The target is a partial protein, possibly a single domain, from the soft coral order Malacalcyonacea. Its binding site is mostly loops, with a hydrophobic patch beside a cluster of charged residues. The binder is a nanobody, numbered sequentially rather than by an antibody scheme. Every structure, gain and loss here is a computational estimate, not a measurement.

Target: MSKGSVIAVMHSVDVLNFTEIFLRLQGPLRSSGTGRVEVFYNGHWGTICDDSWDLNDARVACRQLGYLNAVRALQGGFVPDGSGRIWLDDVACNGNEQRLSTCLHNPWGNHDCRHSEDAGVECLGGNY

Starting nanobody, our first baseline: EVQLVESGGGLVQAGGSLRLSCAASGSIISIYRVGWYRQAPGKQRVVVASIFKDGRTKYSNSVKGRFTISRDNAKNTVYLQMNSLKPEDTAVYYCWLIVGFLTEYWGQGTQVTVSS

Predicted complex (target, then binder):
């Protein structure tokens, strides 16, 4: 009833492409499309550092999450801090990518960040 | 309620320096994060530099080594020292702070113009 996010359904044939990742929103407004973006990689959920995090990056993340577009890219502090791993830093999408992992970024797990810098999004259009 | 007022902008030749100030009307000692954004004509507003609650600073790659953010809690003021200025640094600079979850404040902006 309160769920606002949908991750695309994958079939076994679709999983043969090992560049796929899963995203989720975390935080008290996640059902409304606003929250910290987390990415599932190497068996673990992790966060994204807000270095160079901009609206183009947010657009890719929101569309991958099933929303129509993004309203804002959120810097650390605007959403509650995450914990555990920080997977991505210096994400540099052009805005048209299908998945966040296909944008330019630092190697997975390579960052100079703390969770006070966890990136978020404010998505638009409802996750229908 | 916090109000932020920037000053120190202006016209400067490339290679020159400017120091921006952001005076707050409320206490900023317990803030989560304070910093500076800039917006060049026709472009999106982007973060330039930040100071976090624990005092750690961060800079965008385009300004590392040239800009220094600092604050004076006794004066409720945040500074941005901008050295080795380039024409691409031309923008409106905004002071910005986050007090807590979903609560942020912005200044009115101060114009910085770097002539070649």
């Amino acid at each position: 009833m309160s769920k606002g996010s949908v991750i695309a359904v994958m079939h076994s044939v679709d999983v043969l492409n090992f560049t796929e990742i899963f995203l989720r929103l975390q935080g008290p407004l996640r059902s409304s499309g606003t929250g910290r973006v987390e990415v599932f990689y190497n068996g673990h959920w992790g966060t994204i550092c807000d270095d160079s995090w901009d609206l183009n990056d947010a657009r890719v993340a929101c569309r991958q999450l099933g929303y129509l577009n993004a309203v804002r890219a959120l810097q650390g502090g605007f959403v509650p801090d995450g914990s555990g791993r920080i997977w991505l830093d210096d994400v540099a999408c052009n805005g048209n990518e299908q998945r966040l992992s296909t944008c330019l970024h630092n190697p997975w797990g390579n960052h100079d960040c703390r969770h006070s810098e966890d990136a978020g999004v404010e998505c638009l259009g409802g996750n229908y | 309620e916090v109000q932020l007022v920037e000053s120190g902008g202006g016209l400067v030749q490339a290679g020159g320096s400017l120091r921006l100030s952001c005076a707050a009307s409320g206490s900023i000692i317990s803030i989560y994060r304070v910093g500076w954004y800039r917006q060049a004509p026709g472009k999106q507003r982007v973060v330039v530099a930040s100071i976090f609650k624990d005092g750690r600073t961060k800079y965008s790659n385009s300004v590392k080594g040239r800009f220094t953010i600092s604050r004076d809690n006794a004066k409720n003021t945040v500074y941005l020292q901008m050295n080795s200025l380039k024409p691409e640094d031309t923008a409106v600079y905004y002071c910005w702070l986050i007090v807590g979850f979903l609560t942020e404040y912005w200044g009115q902006g101060t114009q910085v113009t770097v002539s070649s």

The nanobody's Y32, in CDR1, packs against target G77 and S116 and hydrogen-bonds to D81 and the S116 backbone. Its L102, in CDR3, touches target L29 and F78. How do Y to I at position 32 and L to A at position 102 look for binding?

Result: Poor; predicted binding deteriorates, and no reliable pose emerges. Isoleucine cannot make side-chain hydrogen bonds, and alanine covers less surface.

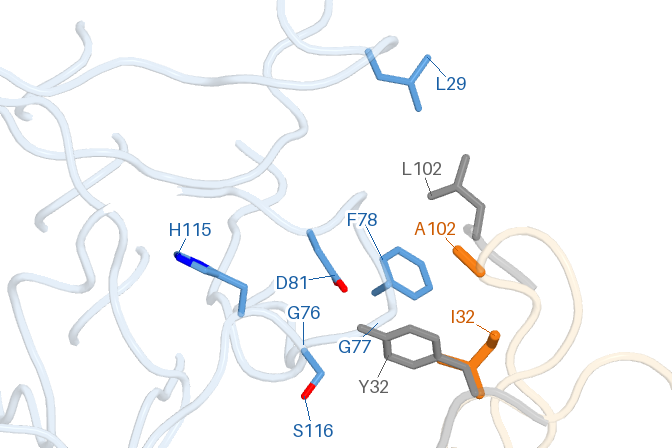
Y32I and L102A overlaid on the baseline pose near target D81 and F78, with old side chains gray, new ones orange and target residues blue. The close-ups each come from a single predicted structure, whose polar contacts are dashed; a bond that most other predictions lack is treated as absent in the text.

CDR3's E104 forms a salt bridge with target R72. True or false: E to D at position 104, with Y to N at position 32, strengthens binding.

Result: False; predicted binding weakens, with the pose uncertain. Both replacements are polar but shorter, perhaps falling short of their partners.

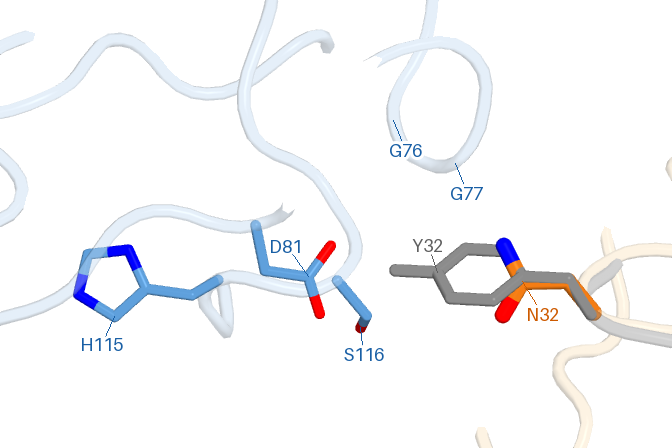
Y32N overlaid near target D81 and S116.

CDR3's I98 rests against target G77 and F78. Do I to L at position 98 and Y to W at position 32 bring stronger binding?

Result: No, modelled binding weakens, without a dependable pose. Tryptophan is aromatic but lacks tyrosine's hydroxyl, while leucine branches differently from isoleucine. Either could matter.

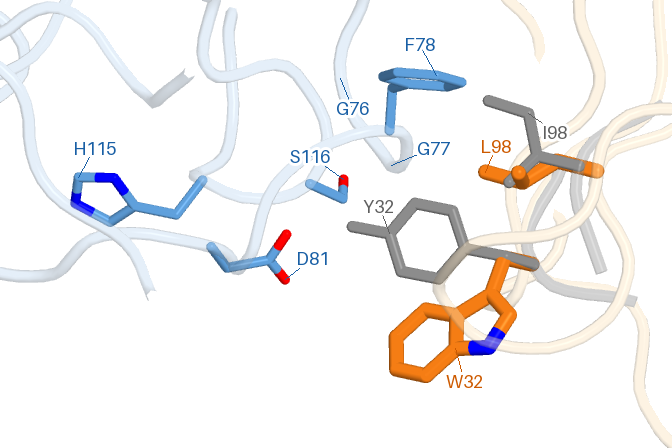
Y32W and I98L overlaid near target G77, F78 and D81.

CDR1's R33 pairs with target D50 and hydrogen-bonds to the G76 backbone. How does exchanging neighbors look: Y to R at position 32 and R to Y at position 33?

Result: Unfavorable; computed binding falls and the placement is unclear. The loop keeps its composition, suggesting that where the ring and charge sit matters.

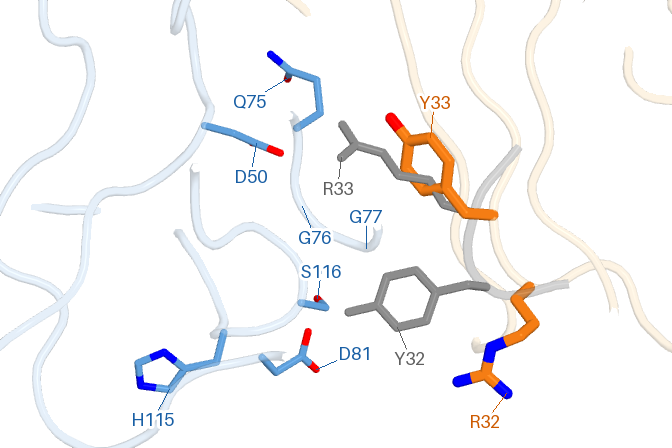
Y32R and R33Y overlaid near target D50 and D81.

In CDR3, G100 grazes target G77, and F101 covers P28, L29 and F78 through P80. True or false: G to T at position 100 plus F to L at position 101 strengthens binding.

Result: False; predicted binding weakens, and the model settles on no pose. Losing glycine's flexibility or the broad ring may be responsible.

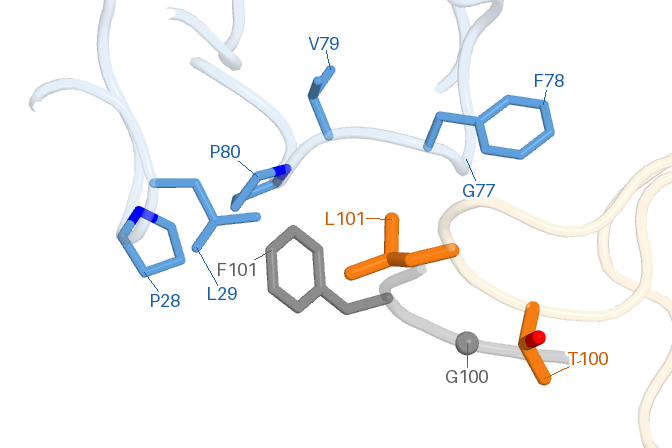
G100T and F101L near target G77, F78 and P80.

The nanobody's I98 and L102 both touch target F78. Do I to T at position 98 and L to Y at position 102 beat the baseline?

Result: Yes, predicted binding is far stronger, and this mutant becomes the baseline. Y102 keeps the backbone hydrogen bond to target F78 and extends its packing to P28 and P80, while F101 gives up P28. The smaller T98 touches only target G77, and CDR2's K58 gains a salt bridge to D50. A broad ring plausibly suits this proline-lined patch, though the swaps share the credit.

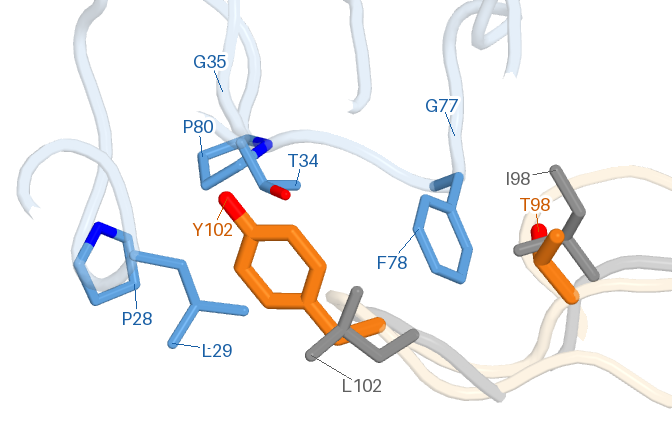
I98T and L102Y near target P28, L29, F78 and P80.

K58 now pairs with target D50, D51 and E117, while Y102 covers the hydrophobic patch. How do K to N at position 58 and Y to A at position 102 look?

Result: Very poor; predicted binding drops sharply, with no trustworthy pose. The mutant probably loses both charge pairing and packing.

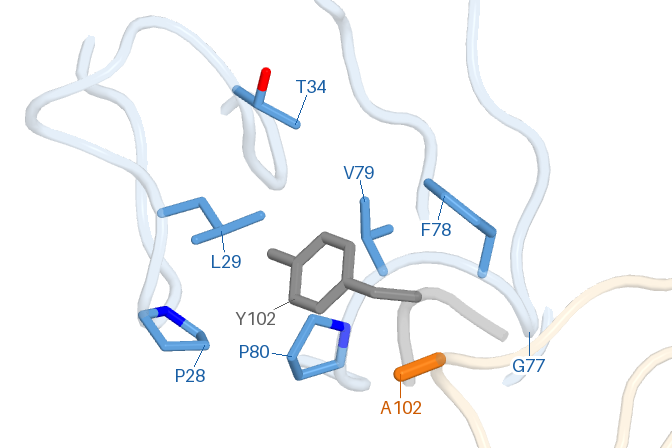
Y102A overlaid near target P28, L29 and F78.

R33 still pairs with target D50, and F101 touches V79 and P80. True or false: R to N at position 33 with F to D at position 101 strengthens binding.

Result: False; modelled binding is far weaker and the pose unresolved. Removing a salt bridge and putting an acid against nonpolar residues could both hurt.

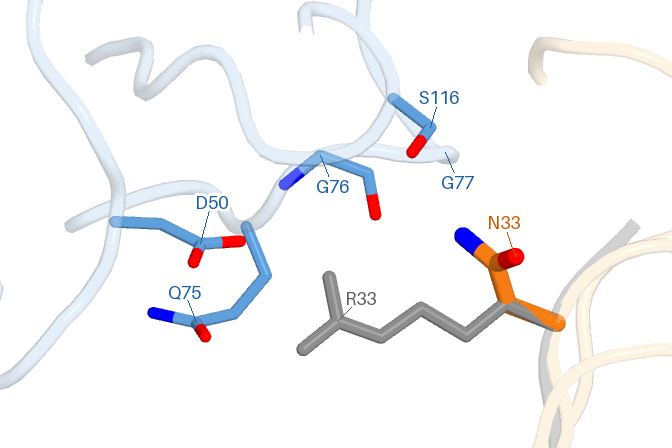
R33N overlaid near target D50 and G76.

T98 sits against target G77, and F101 against V79 and P80. Do T to I at position 98 and F to I at position 101 improve on the baseline?

Result: No, computed binding weakens greatly, leaving no reliable pose. Position 101 may need a ring, or the restored I98 may fit poorly alongside Y102.

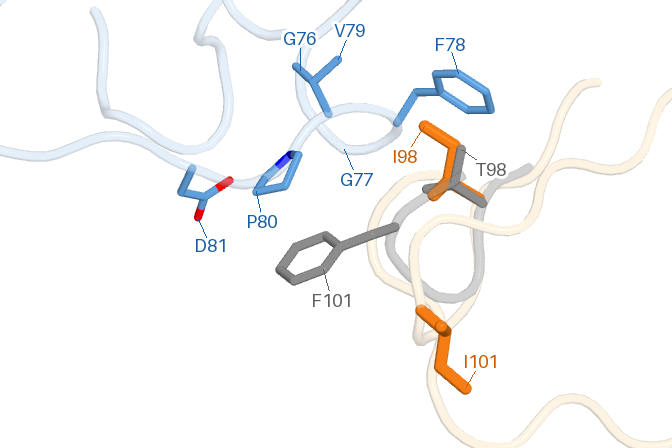
T98I and F101I overlaid near target G77, V79 and P80.

CDR2's R56 bonds with target S116 and E117 but lies against the like-charged R114. How does R to Y at position 56 look, together with F to Y at position 101, beside target P80?

Result: Promising; predicted binding improves, and both swaps join the baseline. Y56 packs on target R114 and hydrogen-bonds to E117 and the D112 backbone, probably relieving repulsion while keeping polar contacts. Y101 stays against target P80, and K58 trades D50 for D112.

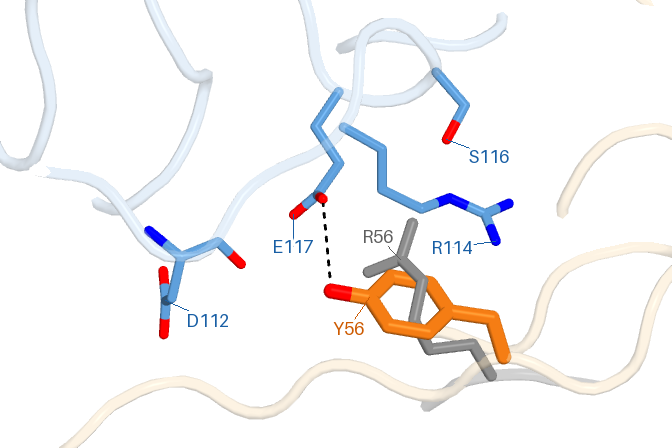
R56Y near target D112, R114 and E117.

Y102 now also reaches target T34 and V79, while R33 holds D50. True or false: Y to L at position 102 with R to N at position 33 strengthens binding.

Result: False; predicted binding is much weaker, with the pose in doubt. Leucine was accommodated in the starting design, but its smaller surface may compound the loss of R33's charge.

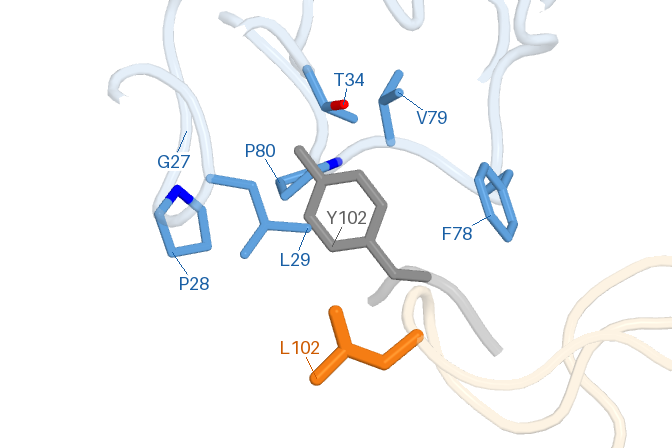
Y102L overlaid near target P28, T34 and F78.

CDR2's F52 packs against target S116 and E117, and E104 pairs with R72. Do F to N at position 52 and E to Y at position 104 bring stronger binding?

Result: No, modelled binding falls steeply, and no clear pose appears. Losing the ring, the salt bridge or both could explain it.

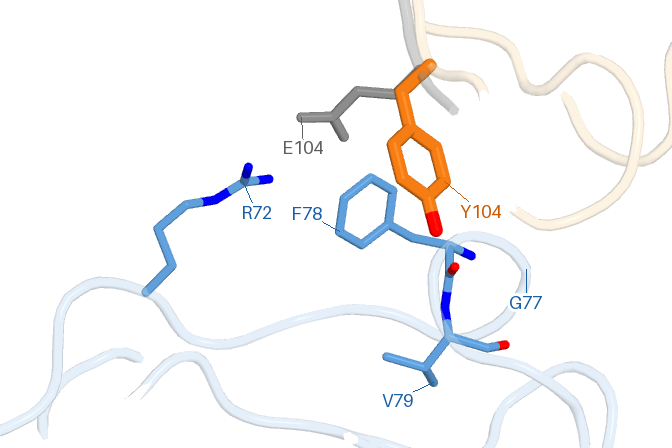
E104Y overlaid near target R72 and F78.

With F52 against target S116 and Y102 over F78, how do F to Y at position 52 and Y to R at position 102 look?

Result: Very poor; computed binding deteriorates badly, without a credible pose. Arginine likely suits the hydrophobic patch poorly, but the added hydroxyl at 52 may also cost.

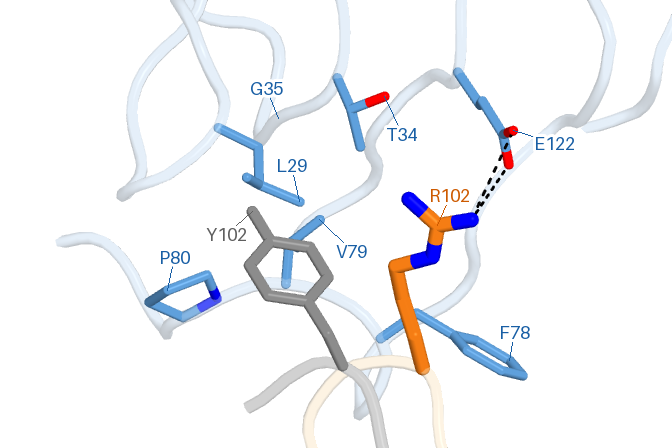
Y102R near target L29, F78 and P80.

The nanobody's F52 and Y56 both contact target E117. True or false: F to Y at position 52 with Y to F at position 56 strengthens binding.

Result: False; predicted binding is far weaker. Y52 retains target S116 and F56 retains R114, but both lose E117, and the hydrogen bond from 56 to the D112 backbone disappears. The hydroxyl seems better placed at 56.

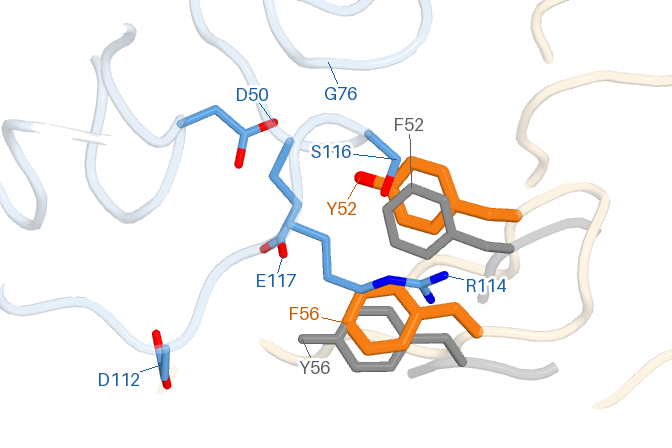
F52Y and Y56F near target R114, S116 and E117.

CDR2's G55 has no steady target contact, and CDR3's T103 only brushes target F78. Do G to D at position 55 and T to V at position 103 beat the baseline?

Result: Yes, predicted binding is stronger, and both swaps stay. Neither residue gains contacts, so the cause is unclear and may be indirect. Elsewhere, R33 adds a hydrogen bond to target Q75, T98 reaches F78, and K58 returns from D112 to D50.

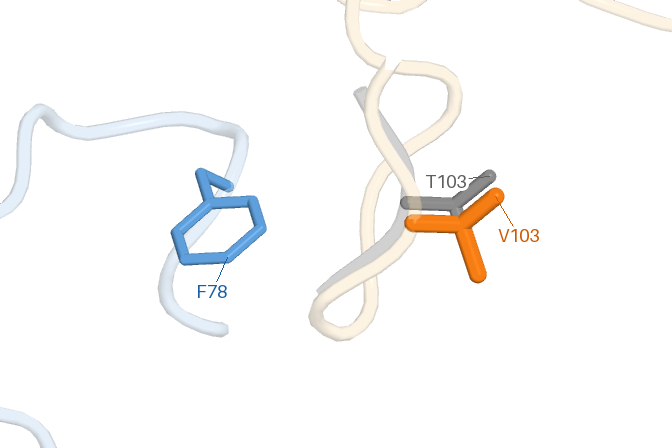
T103V beside target F78.

This mutant is the best overall, with a confidently modelled interface and far better predicted binding than the start. It carries D55, Y56, T98, Y101, Y102 and V103.

Final nanobody: EVQLVESGGGLVQAGGSLRLSCAASGSIISIYRVGWYRQAPGKQRVVVASIFKDDYTKYSNSVKGRFTISRDNAKNTVYLQMNSLKPEDTAVYYCWLTVGYYVEYWGQGTQVTVSS

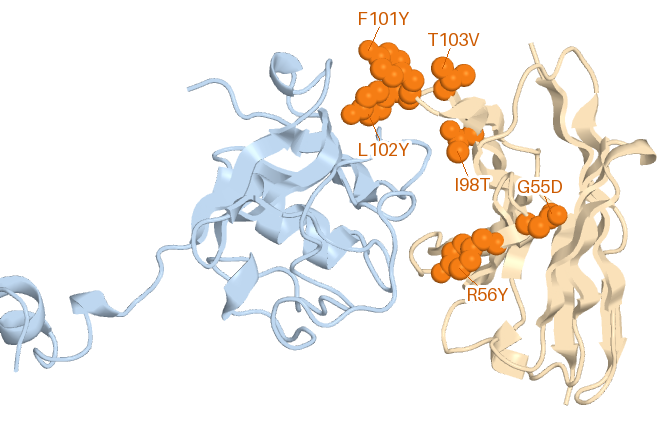
The final complex, with the target pale blue, the nanobody pale orange and changed side chains as orange spheres.

So what does this target want? Every mutant paired its swaps, so individual preferences are inferences. The predictions favor aromatic cover for the target's P28, L29 and F78 to P80 patch, led by Y102, with a ring at 101 and a small threonine at 98. They favor positive R33 and K58 facing the target's D50, D51 and E117 cluster, and acidic D54 and E104 facing its R114 and R72. Y32 supplies packing and a hydrogen bond to target D81, F52 packs against S116, and Y56 offers a neutral ring and hydroxyl between R114 and E117.

The predictions argue against replacing Y32, shrinking or charging the rings at 101 and 102, shortening or neutralizing the salt-bridging side chains, and moving the hydroxyl from 56 to 52.